The target is a BtpA/SgcQ family protein from an unclassified Vulcanisaeta.

Target sequence: MPTLKFRDDRPTLIGVVHLPPLPGSIRYGGLDISTIVDFAVRNARVLDEAGFDAVILENYHDYPFRARVREPETIASMAIIAREVVRSVNIPVGINLLRNSGPEAAAIAAVLVHPSLGLTPTAKP

Starting antibody Fv, numbered sequentially along each chain: VH: QVQLLESGGGLVQPGRSLRLSCAASGFNLNFRALHWVRQPPGKGLEWVSGSYPYDDKTVYADSVKGRFTISRDSAKNSLHLQMNSLRVEDTALYYCAKGFRHRTSDDRWLERLAIWGQGTMVTVSS VL: AIRMTQSPSSLSASVGDRVTITCRASQSISDDLNWYQQKPGKAPNLLIYAASTLQSGVPSRFSGSGSGTDFTLTISSLQPEDFATYYCQQSYDYPLTFGGGTKVEIK

Nothing here is measured: every structure and every effect on binding is a computed prediction.

Carrying H:Phe27Glu, the binder is predicted to hold the target more weakly than the starting design does. (H: and L: mark the binder's heavy and light chains; target residues have no prefix.) H:Phe27, in CDR-H1, rests against Gly51. Trading that ring for a carboxylate may cost useful packing, but the variant has no reliable pose to confirm this. The starting design remains the current lead.

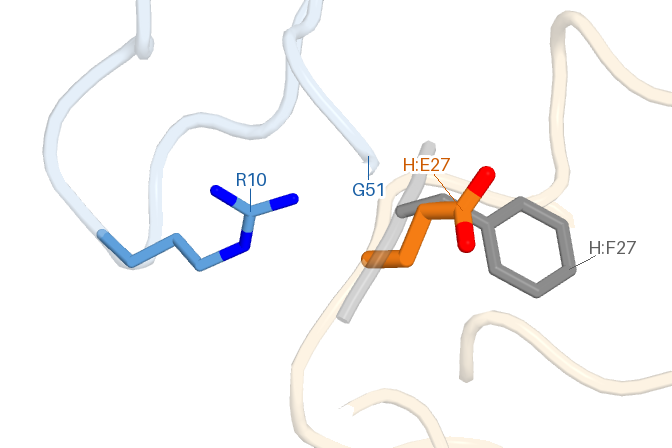
H:Phe27Glu beside Arg10 and Gly51, with the old side chain gray, the new one orange and target residues blue. Throughout, dashed lines are the polar contacts of just the one model drawn; the description keeps to bonds found in a majority of the models.

H:Phe27Met + H:Arg103Tyr + H:Ser105Asp, within the binding loops, strongly disfavors binding in the model. Besides the ring on Gly51, this alters CDR-H3, where H:Arg103 lies against Arg87 and shares a main-chain hydrogen bond with it, while H:Ser105 grazes it. Separating two arginines looks attractive, yet the variant cannot be placed with confidence, and no single mutation can be blamed. None is kept.

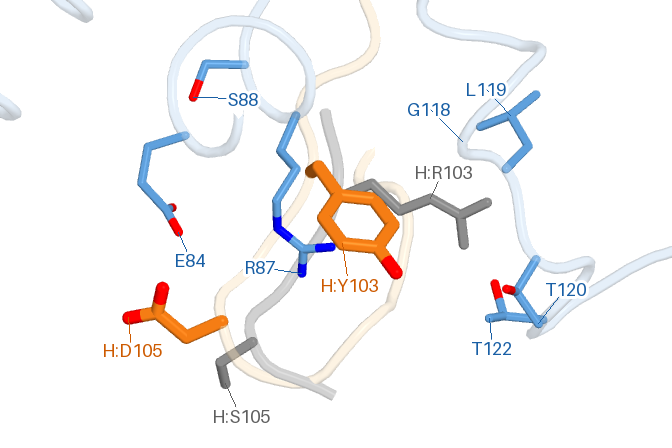
H:Arg103Tyr and H:Ser105Asp laid onto the earlier pose, near Glu84, Arg87, Ser88 and Leu119.

With H:Tyr54His + H:Phe100His + H:Arg103Leu, binding drops sharply, per the model. In the current lead, H:Tyr54 of CDR-H2 hydrogen-bonds to the Asn90 backbone and contacts His114 and Ser116. In CDR-H3, H:Phe100 covers Asp48, Glu49 and Asn90, and H:Arg103 meets Arg87. All three replacements are smaller and may leave these surfaces poorly covered, though the new arrangement is uncertain. The set is dropped.

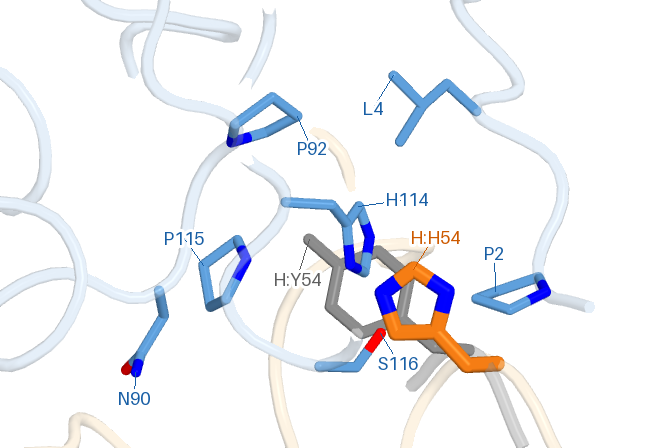
H:Tyr54His laid onto the earlier pose, near Pro2, Asn90, His114 and Ser116.

H:Lys57Phe + H:Arg101His + H:Arg103Tyr registers as a large predicted loss of affinity. H:Lys57, in CDR-H2, has no persistent partner, whereas the main chains of H:Arg101 and H:Arg103 bond to Asn90 and Arg87, respectively. No dependable pose emerges, and the current lead stands. Every variant replacing H:Arg103 has fared badly, which suggests that its side chain matters, but it has never been changed alone.

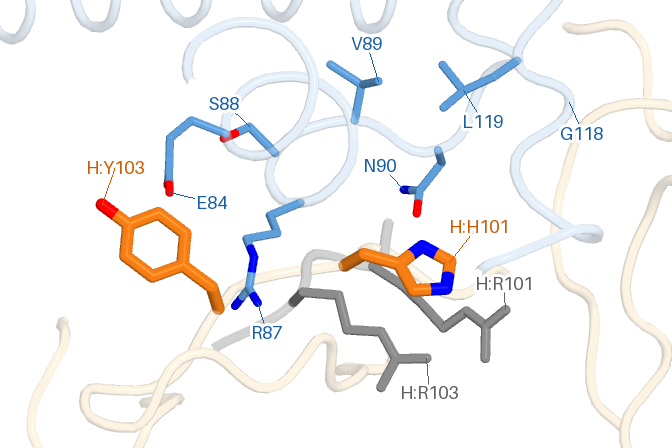
H:Arg101His and H:Arg103Tyr with Glu84, Arg87, Ser88 and Asn90.

Where H:Phe27Glu + H:Asn28Asp + H:Phe31Gln is introduced, predicted affinity climbs, and this CDR-H1 variant becomes the current lead. H:Glu27 still lies against Gly51, and H:Asp28 adds a salt bridge to its packing with Arg7, although the asparagine's bond to the Lys5 backbone goes. H:Gln31 exchanges the ring's contacts with Phe6, Asp53, Ile91 and Pro92 for a hydrogen bond to the Asp53 backbone.

The pose also shifts. H:Ala114 and L:Gln55 reach Glu49 and L:Tyr49 meets Arg45, while H:Tyr54 lets go of Asn90 and Ser116 and H:Asn77 loses its packing against Arg7. A more acidic loop plausibly suits the neighborhood of Arg7. Since H:Phe27Glu was unfavorable alone, its companions must either outweigh its cost or change its setting.

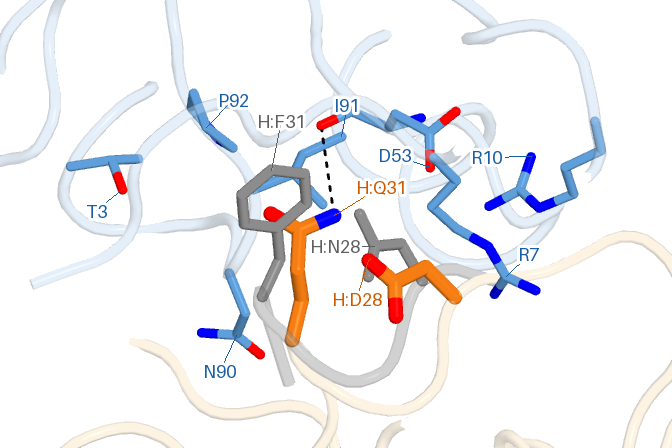
H:Phe31Gln and H:Asn28Asp among Thr3, Arg7, Asp53, Ile91 and Pro92.

Carrying H:Tyr54Leu + L:Asp32Tyr + L:Tyr94Leu, the binder forms a stronger predicted interaction than the current lead, and all three mutations go forward. H:Tyr54 had been left without a stable partner, and the leucine finds Pro2, a natural match for an aliphatic side chain. H:Gln31 switches from the backbone of Asp53 to that of Thr3, H:His102 settles against Arg45, and H:Arg32 loses its bond to the Asp48 backbone. The CDR-L1 and CDR-L3 positions make no lasting target contact before or after. H:Leu54 is thus the most visible explanation, but its contribution is not isolated.

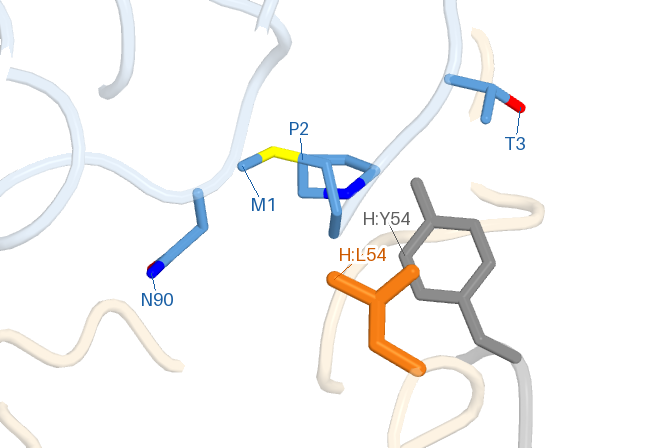
H:Tyr54Leu next to Met1, Pro2, Thr3 and Asn90.

H:Glu27Asp + H:Asp28Tyr + H:Arg32Gly, within CDR-H1, is computed to disfavor binding heavily and is discarded. It shortens the residue on Gly51, puts a bulky ring in place of the acid beside Arg7, and removes the side chain that salt-bridges to Asp48. Glycine could also loosen the loop. Any of these might hurt, and the pose is too uncertain to distinguish them.

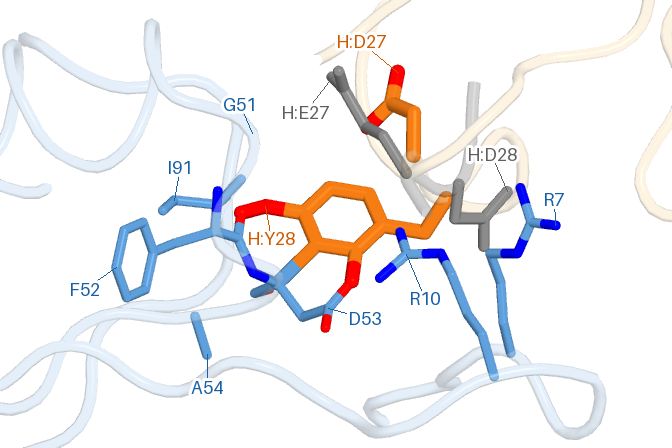
H:Asp28Tyr and H:Glu27Asp near Arg7, Arg10, Gly51 and Asp53.

With H:Gly26Tyr, modelled binding holds about steady. This CDR-H1 glycine only brushes Arg10 and Leu13, and the tyrosine does no more than brush Arg10. The salt bridge from H:Asp28 to Arg7, no longer evident in the current lead, reappears without a clear benefit. There seems to be room for a ring but little for it to grip, and glycine stays.

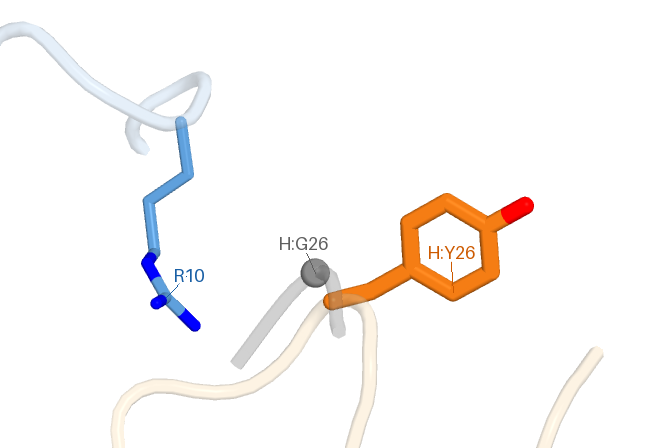
H:Gly26Tyr alongside Arg10.

H:Ala33Ile registers as a predicted gain in affinity and joins the current lead. Neither side chain at this CDR-H1 position makes sustained contact with the target. Next door, however, H:Arg32 gains hydrogen bonds to the backbones of Asp48 and Phe52, and in CDR-H3, H:His102 gains one to Arg45. This single mutation can take the credit, and its effect is presumably indirect: the larger, branched side chain may brace the loops so that their polar groups line up better.

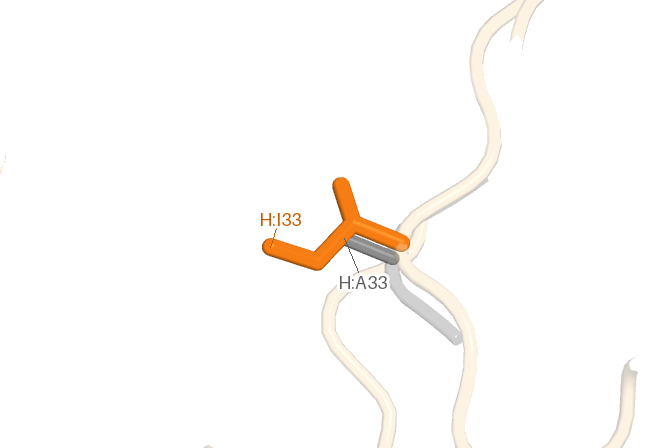
H:Ala33Ile, with no target residue close enough to be drawn.

Where H:Asp28Tyr + H:Gln31Asn + H:Asp106Pro is made, computed affinity falls steeply, so the current lead is unchanged. The acid beside Arg7 is lost again, and asparagine may be too short to reach the Thr3 backbone as H:Gln31 does. H:Asp106 has no regular target partner, but proline could constrain CDR-H3. Without a trustworthy pose, these remain conjectures.

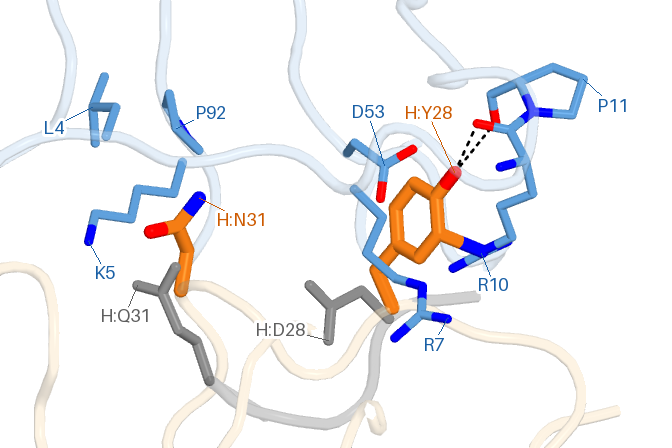
H:Asp28Tyr and H:Gln31Asn near Lys5, Arg7, Arg10 and Asp53.

Carrying H:Gly26Tyr, now on top of H:Ile33, the binder roughly matches the current lead in predicted strength. Once more, glancing contacts with Arg10 and Leu13 become a glancing contact with Arg10 alone. The same answer in two backgrounds suggests a tolerant spot at the rim of the interface. The mutation is not retained.

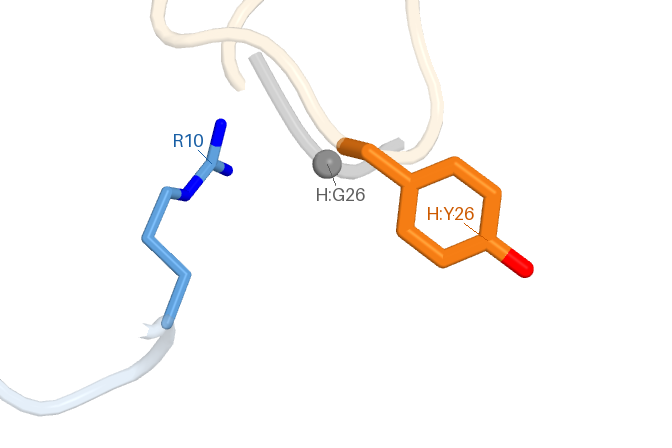
H:Gly26Tyr shown with Arg10.

L:Ser56Tyr, within CDR-L2, has an essentially neutral influence on modelled binding. The serine skims Arg42 and Val46, whereas the tyrosine makes real contact with Val46. Covering a valine with a ring is reasonable chemistry, but this patch apparently adds too little to matter, and the serine stays.

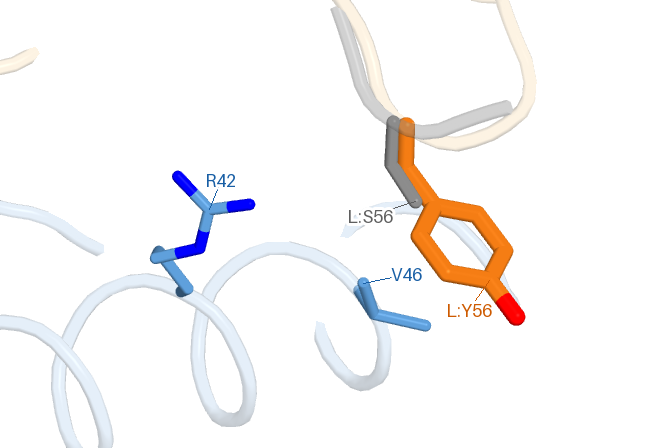
L:Ser56Tyr beside Arg42 and Val46.

With H:Asp28Tyr + H:Ile115Leu + L:Ser56Leu, predicted binding drops a long way. Locally the variant looks well connected: H:Tyr28 bonds to the backbones of Arg7 and Arg10 and lies against both residues and Asp53, while L:Leu56 reaches Val46. In CDR-H3, however, H:Leu115 loses the isoleucine's faint contact with Glu49, H:Ala114 comes off Glu49, and H:His102 loses its hydrogen bond to Arg45. New contacts at the edges evidently need not compensate for losses along this helix. The set is rejected, like the others containing H:Asp28Tyr.

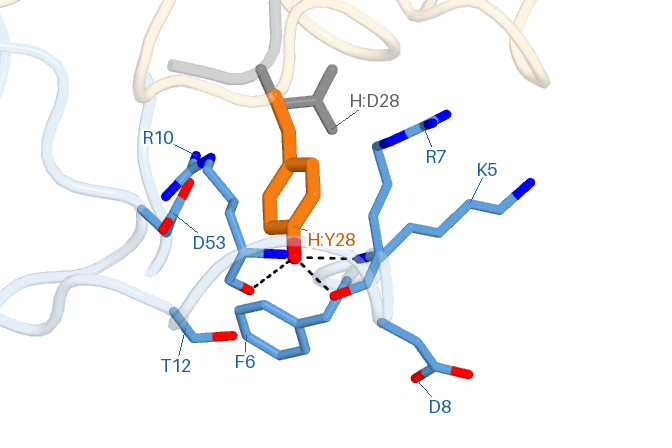
H:Asp28Tyr among Lys5, Arg7, Arg10 and Asp53.

H:Ser105Asp, on its own, registers as a predicted loss of affinity and is left behind. One might expect an acid near Arg87 to form a salt bridge, but the aspartate, like the serine, only grazes it. The contacts do not explain the loss. One possibility is that H:Asp107 already pairs with Arg87, leaving a second carboxylate in the loop with little to gain.

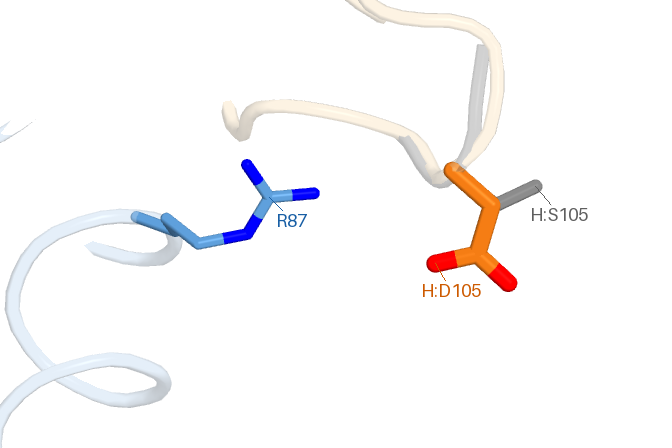
H:Ser105Asp next to Arg87.

Where H:Arg112Asn is made, expected affinity falls markedly. This CDR-H3 arginine sits close to the like-charged Arg45 but forms a salt bridge with Glu49. Asparagine has neither its charge nor its reach, and the variant yields no convincing pose. The salt bridge is probably worth much more than any relief from repulsion, and the arginine is kept.

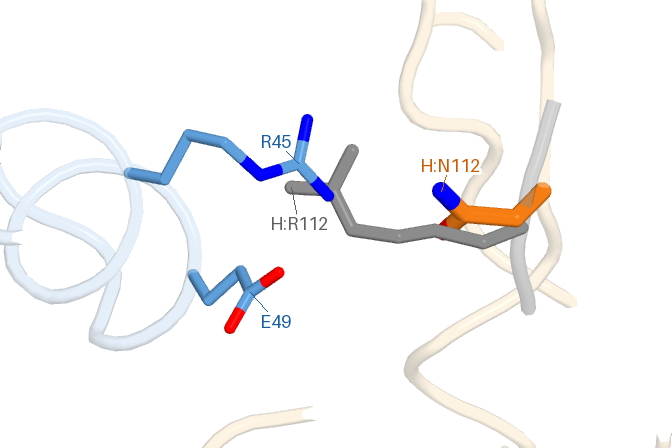
H:Arg112Asn with Arg45 and Glu49.

Carrying H:Gly99Ala + H:Ser105Pro + L:Tyr49His, the binder is predicted to be far weaker than the current lead. The framework residue L:Tyr49 both hydrogen-bonds to Arg45 and lies against it, whereas histidine scarcely reaches it. In CDR-H3, H:Ala99 stays marginal to Asn90 and H:Pro105 loses the light touch on Arg87. Elsewhere, H:Arg32 gives up its salt bridge and backbone hydrogen bond to Asp48, and H:Ala114 leaves Glu49. This suggests a disturbance across the interface, though its source cannot be assigned to one mutation. None is adopted.

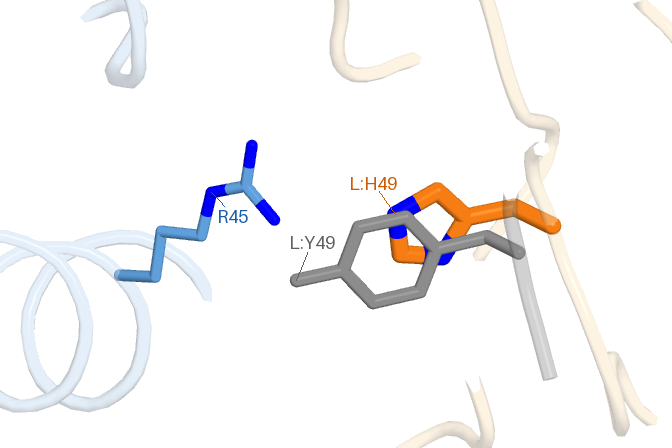
L:Tyr49His beside Arg45.

The best design overall is predicted to bind far better than the start, with a confidently modelled interface. It carries H:Phe27Glu + H:Asn28Asp + H:Phe31Gln + H:Ala33Ile + H:Tyr54Leu + L:Asp32Tyr + L:Tyr94Leu.

Final sequence: VH: QVQLLESGGGLVQPGRSLRLSCAASGEDLNQRILHWVRQPPGKGLEWVSGSYPLDDKTVYADSVKGRFTISRDSAKNSLHLQMNSLRVEDTALYYCAKGFRHRTSDDRWLERLAIWGQGTMVTVSS VL: AIRMTQSPSSLSASVGDRVTITCRASQSISDYLNWYQQKPGKAPNLLIYAASTLQSGVPSRFSGSGSGTDFTLTISSLQPEDFATYYCQQSYDLPLTFGGGTKVEIK

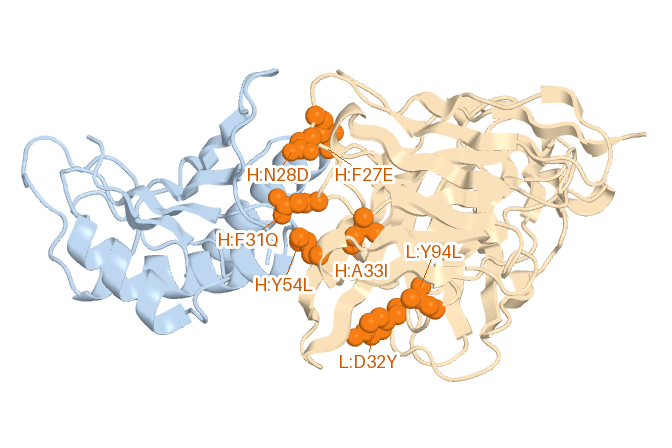
The whole final complex, with the target pale blue, the binder pale orange and side chains that differ from the start as orange spheres.

Against this target, the predictions favor a largely polar grip on the helical residues Arg45, Asp48 and Glu49. Long, positive side chains suit the two acids: H:Arg32 for Asp48 and, with the clearest single-mutation evidence, H:Arg112 for Glu49. H:Phe100 and H:Ala114 supply packing there, and L:Gln55 adds a hydrogen bond. Arg45 is met by rings that can also hydrogen-bond, H:His102 and L:Tyr49. Alongside, the main chains of H:Arg101, H:Arg103 and H:Thr104 hold Asn90 and Arg87, with H:Asp107 providing the countercharge.

Toward the target's N-terminus, the favored combination is an acidic, polar CDR-H1, with H:Glu27 on Gly51, H:Asp28 at Arg7 and H:Gln31 at the Thr3 backbone, plus an aliphatic H:Leu54 on Pro2. These arrived in groups and are best treated as groups. The branched, hydrophobic H:Ile33 helps in its own right, apparently from behind the contact surface.

The predictions argue against replacing H:Arg112 with a short neutral residue or adding an acid in place of H:Ser105. Less directly, they disfavor sets that replace H:Arg32, H:Arg103 or L:Tyr49, or put tyrosine in place of H:Asp28. Rings at H:Gly26 or L:Ser56 bring no clear gain. In these models, preserving the polar network appears to count for more than adding bulk at the rim or separating every pair of like charges.